# Binding the strands and loops of immune inhibitor A

The target was immune inhibitor A from Prevotella, possibly a single domain of the protein.

Target sequence: MDNFTIKDINLPSELTYIWKHDASKKYMKASSHKGTTDHAAQSRLESPVFSLAGKTSATLTFMVAANYFSNAANNFKVQVSTDGTTWNDVTLSTYPAKDWKFVATTCDLSAYAGQTTVRIGFLYTCDGTHAAGTWEIKDVEVK

Starting minibinder: VKRPPKRLSFEVELADGTEIEVEVGMDENGNVTFHVDDLDDNEDVTVTMTSTGNTATVTSTTGTTVTLTASLSDDDDDDDGELVVKLVFQ

Predicted starting complex, target first:
């Protein structure tokens, strides 16, 4: 996670951050809930560029925990970009329960095999009318 | 009778300067959960938490503590009450 960058697409004035690093626990955490309010917000945690040249398949693996979400797939998305500006959703193999327990999950990146400029994105989205879940990720790896 | 889930999120500074983010949730059955994150960039600065029922104690690496006690406030005539958290620092 050390070289990931944060792109705040919509950071409301009530929040200082959406994505935040917990250095001692070695995870990245996202939430737009503060006080008693679910704030409309959007922020993407973006990987550095990496290459899938010479690959015929690729898999993203990571650990994820969460709670408080109303709809997991709307609140938290994994995305891929080959140009740093257009981001495409990829499907998670498993979503966590609302219990803060980390689970292993995967995304198939094989559609991007052979590409030389690939980035992973973790997109947090709250629309302000559905519950703002809290999401934690760690141990991100592309194999 | 089920009630809507309730949630309270805030930042706390302990007496030794350790900063944490706290999330407290109460589910539809009244069960309380506590979740605490360390906001310090130094990986050697940690917090530990123990919780029982509606009470949690967070301890910093220097032994400084905050005790969190969650309850519902009934003082506003609302049937649901408001989730409140009492903080005691040591």
């Amino acid at each position: 996670m050390d070289n990931f960058t944060i792109k705040d697409i919509n950071l409301p004035s009530e929040l200082t951050y959406i994505w935040k690093h917990d250095a001692s626990k070695k995870y990245m955490k996202a939430s737009s809930h503060k006080g008693t309010t679910d704030h409309a917000a959007q922020s993407r945690l973006e990987s550095p560029v990496f290459s899938l040249a010479g690959k015929t398949s690729a898999t993203l693996t990571f650990m994820v925990a969460a709670n408080y979400f109303s709809n997991a797939a709307n609140n938290f998305k994994v995305q891929v970009s080959t140009d740093g500006t257009t981001w495409n959703d990829v499907t998670l193999s498993t979503y966590p329960a609302k219990d803060w327990k980390f689970v292993a999950t995967t995304c198939d990146l094989s559609a991007y095999a052979g590409q030389t400029t690939v980035r992973i994105g973790f997109l947090y989205t709250c629309d302000g009318t559905h519950a703002a879940g809290t999401w934690e990720i760690k141990d991100v790896e592309v194999k | 009778v089920k009630r809507p889930p309730k949630r309270l999120s805030f930042e706390v500074e302990l007496a030794d300067g350790t900063e944490i983010e706290v999330e407290v949730g109460m589910d539809e059955n009244g069960n309380v959960t506590f979740h605490v994150d360390d906001l310090d960039d130094n990986e050697d600065v940690t917090v530990t938490m123990t919780s029982t029922g509606n009470t949690a104690t967070v301890t910093s690496t220097t032994g400084t503590t905050v005790t969190l006690t969650a309850s519902l406030s009934d003082d506003d005539d609302d049937d649901d009450g408001e989730l409140v958290v009492k903080l005691v620092f040591q």

The target's site combined strand residues, including Y27, K29, T134 and E136, with loop residues such as Y17, H21 to K25, Y68 and W100. All structures and outcomes here were computed, and none was confirmed by experiment. Each variant was built on the best design so far, the incumbent, and compared with it. Edits always refer to the binder.

## Strand 2 and the loop after strand 3

The first variant combined E23G and E43R. Binder E23 had hydrogen-bonded to target T134, while E43 lay against target A23 and formed a salt bridge with K26. Predicted affinity fell sharply, and no reliable pose emerged. Losing two acids near target lysines was a plausible cause.

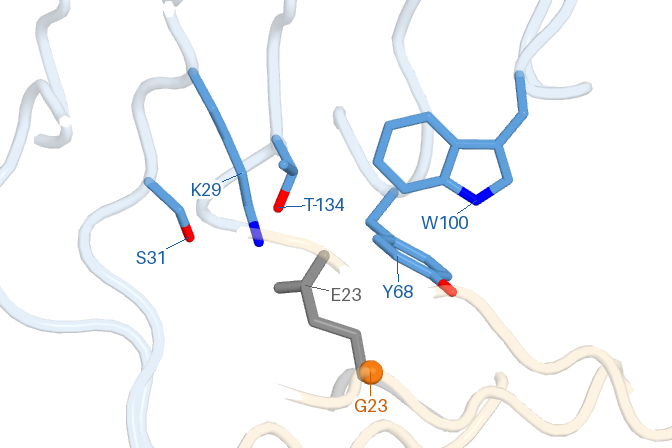
E23G overlaid on the earlier pose near target K29 and T134, with the old side chain gray, the new orange and target residues blue. Each close-up shows one of several predicted models, with close polar atoms joined by dashes; the text follows the consensus of the predictions, so the two can differ.

Next came D41E, E43Y and T46G. Binder D41 had grazed target A23, E43 had paired with K26, and T46 had rested on S24. This form was predicted to grip less tightly and could not be placed with confidence. Lost salt-bridging or packing may have contributed.

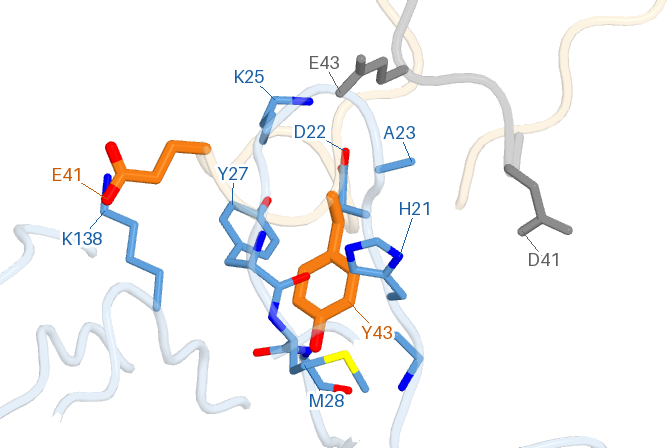
E43Y and D41E overlaid on the earlier pose near target H21, A23 and K25.

E23H and E43D again altered the binder's partners for target T134 and K26. The variant was a weaker predicted binder, with an uncertain pose. Keeping an acid at 43 was apparently insufficient when the acid at 23 was gone.

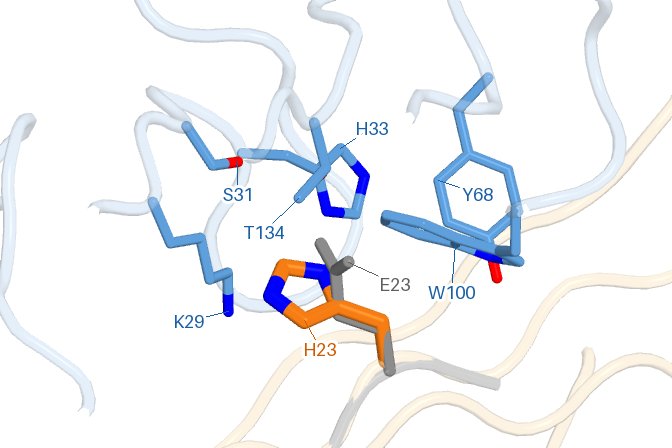
E23H near target K29, Y68 and T134.

## Strand 3 and its neighbors

H35E and D38L replaced a histidine that packed on target W100 and hydrogen-bonded to E136, and an aspartate whose backbone bonded to target D22. The modelled hold was looser, with no dependable pose. Glutamate at 35 would probably be repelled by target E136.

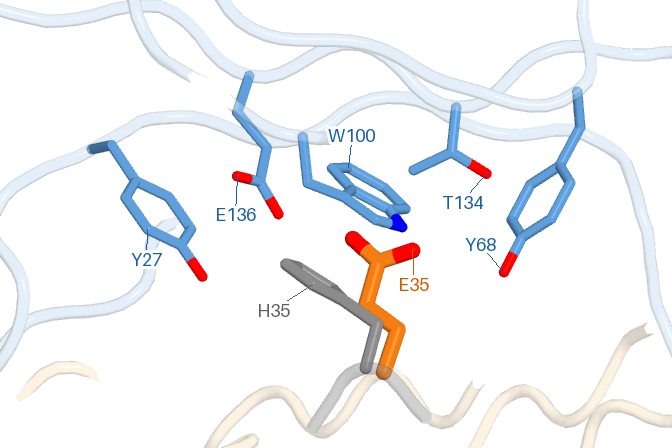
H35E overlaid on the earlier pose near target W100 and E136.

H35Y and T46N changed the same histidine and the threonine against target S24. Together they greatly loosened predicted binding and left the pose unresolved. Tyrosine kept a ring but perhaps could not reproduce histidine's fit between target W100 and E136.

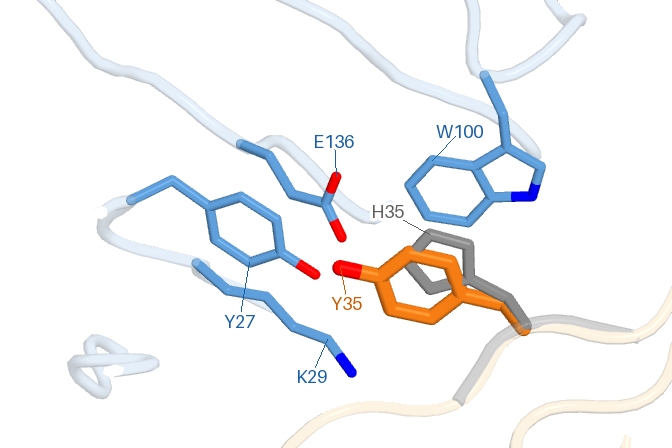
H35Y overlaid on the earlier pose near target Y27, W100 and E136.

G25E and D40E altered residues that only brushed target Y68 and A23, respectively. The variant was expected to bind about as well as the incumbent, which was retained. Binder E25 packed on target Y68 and E40 stayed marginal, so the added packing brought no evident benefit.

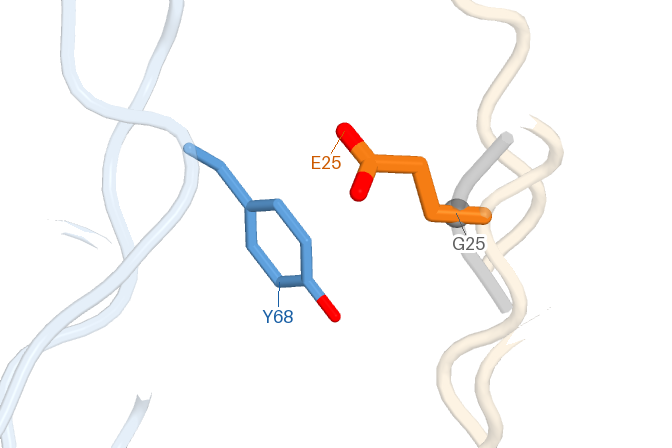
G25E beside target Y68.

V36W, D38Y and V47Q came together. Both binder valines had skimmed target K25, V36 also Y27, and binder D38 had made its backbone bond to D22. Predicted affinity dropped steeply, without a credible pose. Two bulky rings may have crowded the target loop.

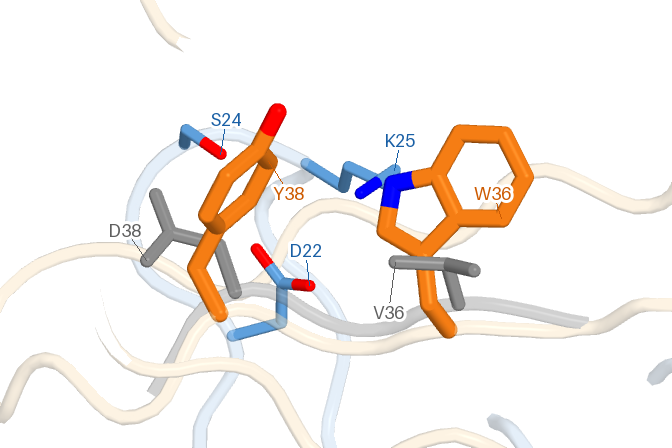
D38Y and V36W overlaid on the earlier pose near target D22, S24 and K25.

G25D was paired with D37S. Binder G25 had scarcely reached target Y68; D37 had bonded to Y27 and salt-bridged K29, but sat near the acidic D22 and E136. This form was predicted to grip more tightly and became the incumbent. Binder D25 packed on and hydrogen-bonded to target Y68, while S37 hydrogen-bonded to K29. Serine probably relieved repulsion while keeping a polar contact, though either edit could have driven the gain.

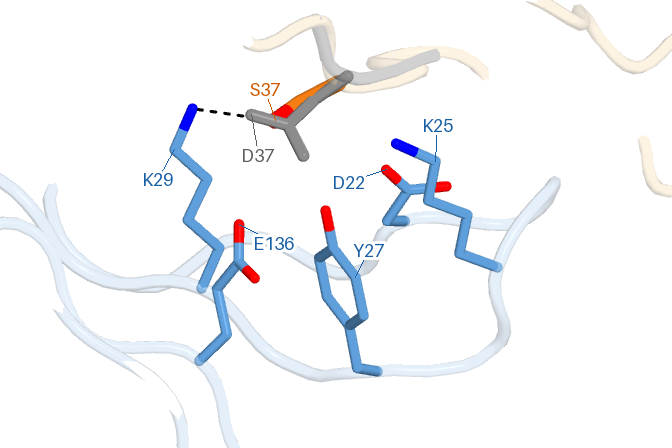
D37S among target D22, Y27, K29 and E136.

## Across the three contact strands

R7L, S37V and D40A followed. Binder R7 had packed on target H33 and Y68, salt-bridged target D38, and hydrogen-bonded to T134 and the A132 backbone. Binder S37 had bonded to target K29, and D40 had grazed A23. The variant was a far weaker predicted binder with no settled pose, plausibly because leucine and valine side chains could make none of those polar bonds.

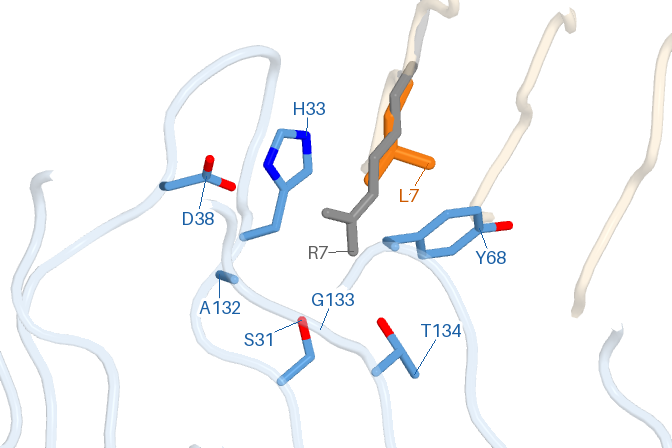
R7L near target H33, D38, Y68 and T134.

E23D was combined with D38L. In this incumbent, binder E23 engaged target K29 and T134, while binder D38 bonded to S24 and the acidic D22, the latter through its backbone. The modelled hold was tighter, and both edits were kept. Binder D23 retained the K29 salt bridge and traded T134 for packing on Y68; L38 preserved the backbone bond without a like charge beside D22. Binder E21 and S37 gained hydrogen bonds to target Y17 and Y27, respectively. The earlier loss with D38L thus probably reflected H35E or the different background.

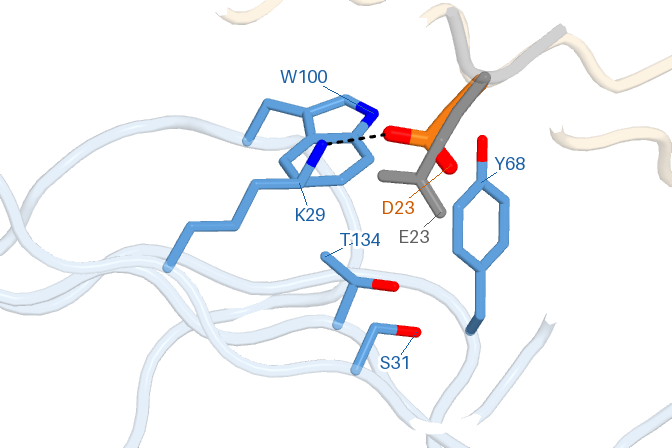
E23D near target K29, Y68 and T134.

## The loop's edge and nearby strands

D40T and T46V replaced an aspartate lightly touching target H21 and A23 and a threonine packed on S24. They tightened predicted binding and were carried forward. Both new side chains made only glancing contact, although binder L38 now packed on target S24. The contacts offered little explanation.

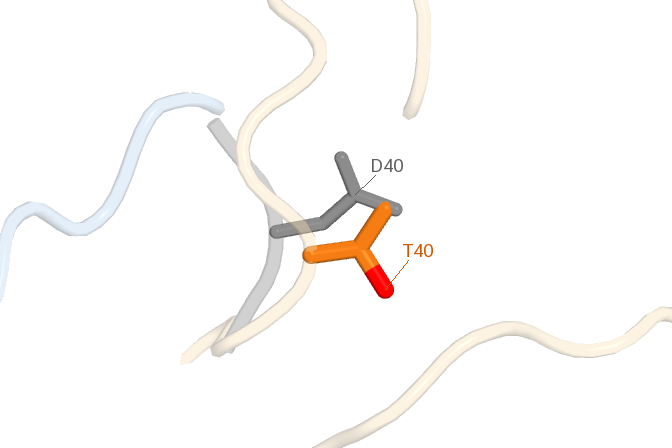
D40T, with no target residue close enough to be drawn.

D23E, N31D and L38P were tried together. Binder D23 had engaged target K29 and Y68, N31 had no stable partner, and L38 had packed on S24 and bonded to D22 through its backbone. The variant was expected to bind much worse. Binder E23 regained target T134, but P38 only packed on D22, and the bonds from binder E21 to Y17 and S37 to Y27 vanished. Proline lacks a backbone NH, making the lost D22 bond a likely contributor.

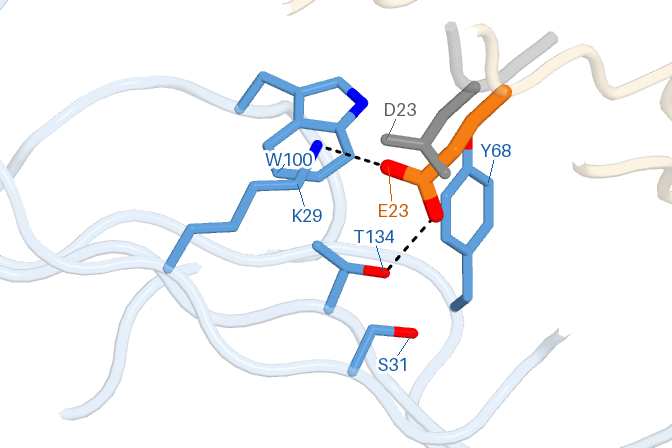
D23E near target K29, Y68 and T134.

R7L, S37H and L38Y changed the arginine's network around target D38, the serine bonded to Y27 and K29, and the leucine against S24. Predicted affinity went down greatly, and no trustworthy pose remained. Losing the arginine was again a suspect, as was crowding by the new rings.

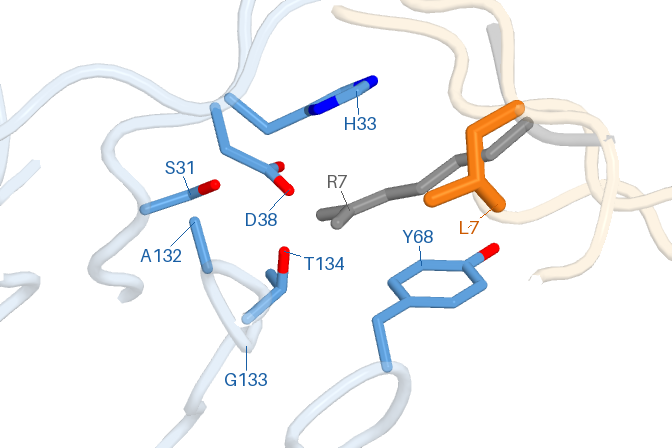
R7L overlaid on the earlier pose near target H33, D38 and Y68.

D41E, V46T and L87Q came next. Binder D41 had hydrogen-bonded to target H21, V46 had brushed S24, and L87 had no lasting target contact. This form was predicted to grip more tightly and became the incumbent. Binder E41 kept the H21 bond and added packing, T46 packed on S24 again, and Q87 still lacked a partner. Longer reach at 41 may have helped, although D41E had also appeared in an earlier losing combination.

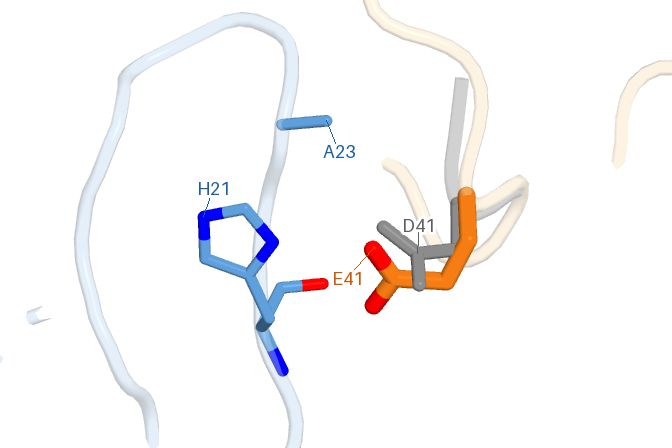
D41E near target H21 and A23.

## Contacts around target K29

E21M, D23S and E41V replaced three binder acids. E21 had engaged target Y17 and K29, D23 had contacted K29 and Y68, and E41 had bonded to H21. The variant was a much weaker predicted binder, lacking a reliable pose. Removing both salt bridges to K29 was a likely reason.

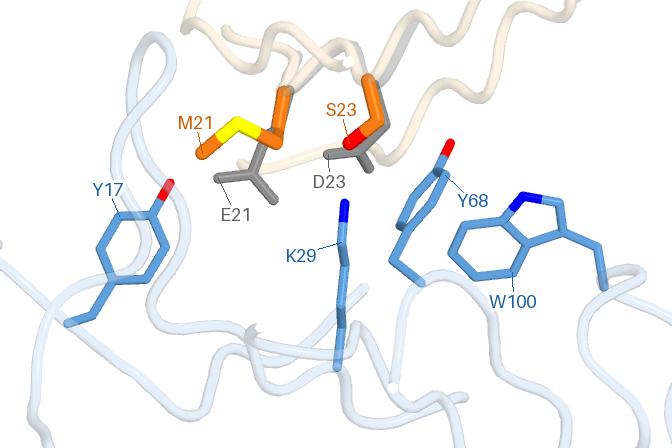
E21M and D23S near target Y17, K29 and Y68.

D23W, H35L and S37H altered the binder's contacts with target K29 and Y68, W100 and E136, and Y27 and K29, respectively. The modelled hold was far looser and the pose uncertain. Lost polar bonds and added bulk could both have contributed.

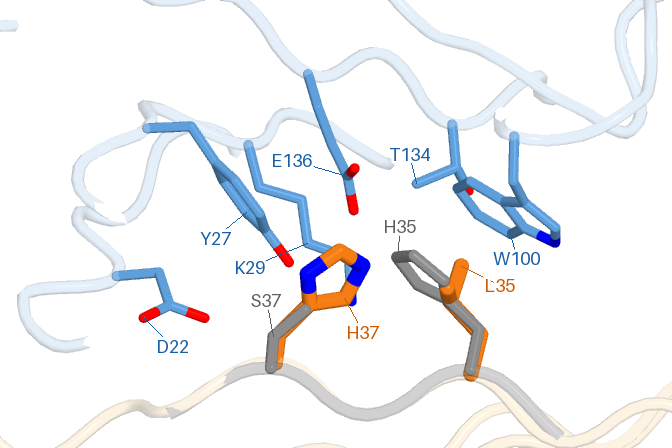
S37H and H35L overlaid on the earlier pose near target Y27, K29, W100 and E136.

## The whole interface

The best design carried E23D, G25D, D37S, D38L, D40T, D41E and L87Q, with position 46 back at threonine. It was predicted to bind far better than the start, with a confident interface.

Final sequence: VKRPPKRLSFEVELADGTEIEVDVDMDENGNVTFHVSLLTENEDVTVTMTSTGNTATVTSTTGTTVTLTASLSDDDDDDDGELVVKQVFQ

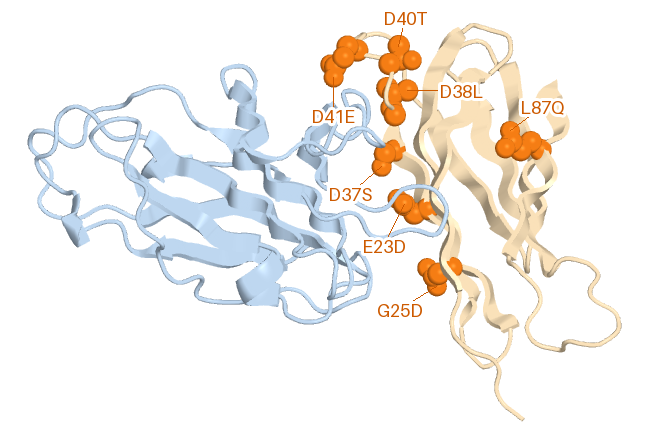
The final complex, with the target pale blue, the binder pale orange and side chains differing from the start as orange spheres.

Because edits always came in groups, individual preferences remained inferences. The predictions favored binder R7 reaching target D38 and T134, acids at binder 21 and 23 flanking target K29, and aspartate at 25 against target Y68. On strand 3 they favored histidine at 35 for target W100 and E136, a small neutral hydrogen-bonding residue at 37 for Y27 and K29, and leucine at 38 with its backbone bonded to target D22. Binder E41 and T46 suited target H21 and S24.

The predictions argued against replacing binder R7 or H35, removing the acids near target K29, adding acids beside target D22 and E136, placing bulky rings at binder 36 to 38, or putting proline at 38.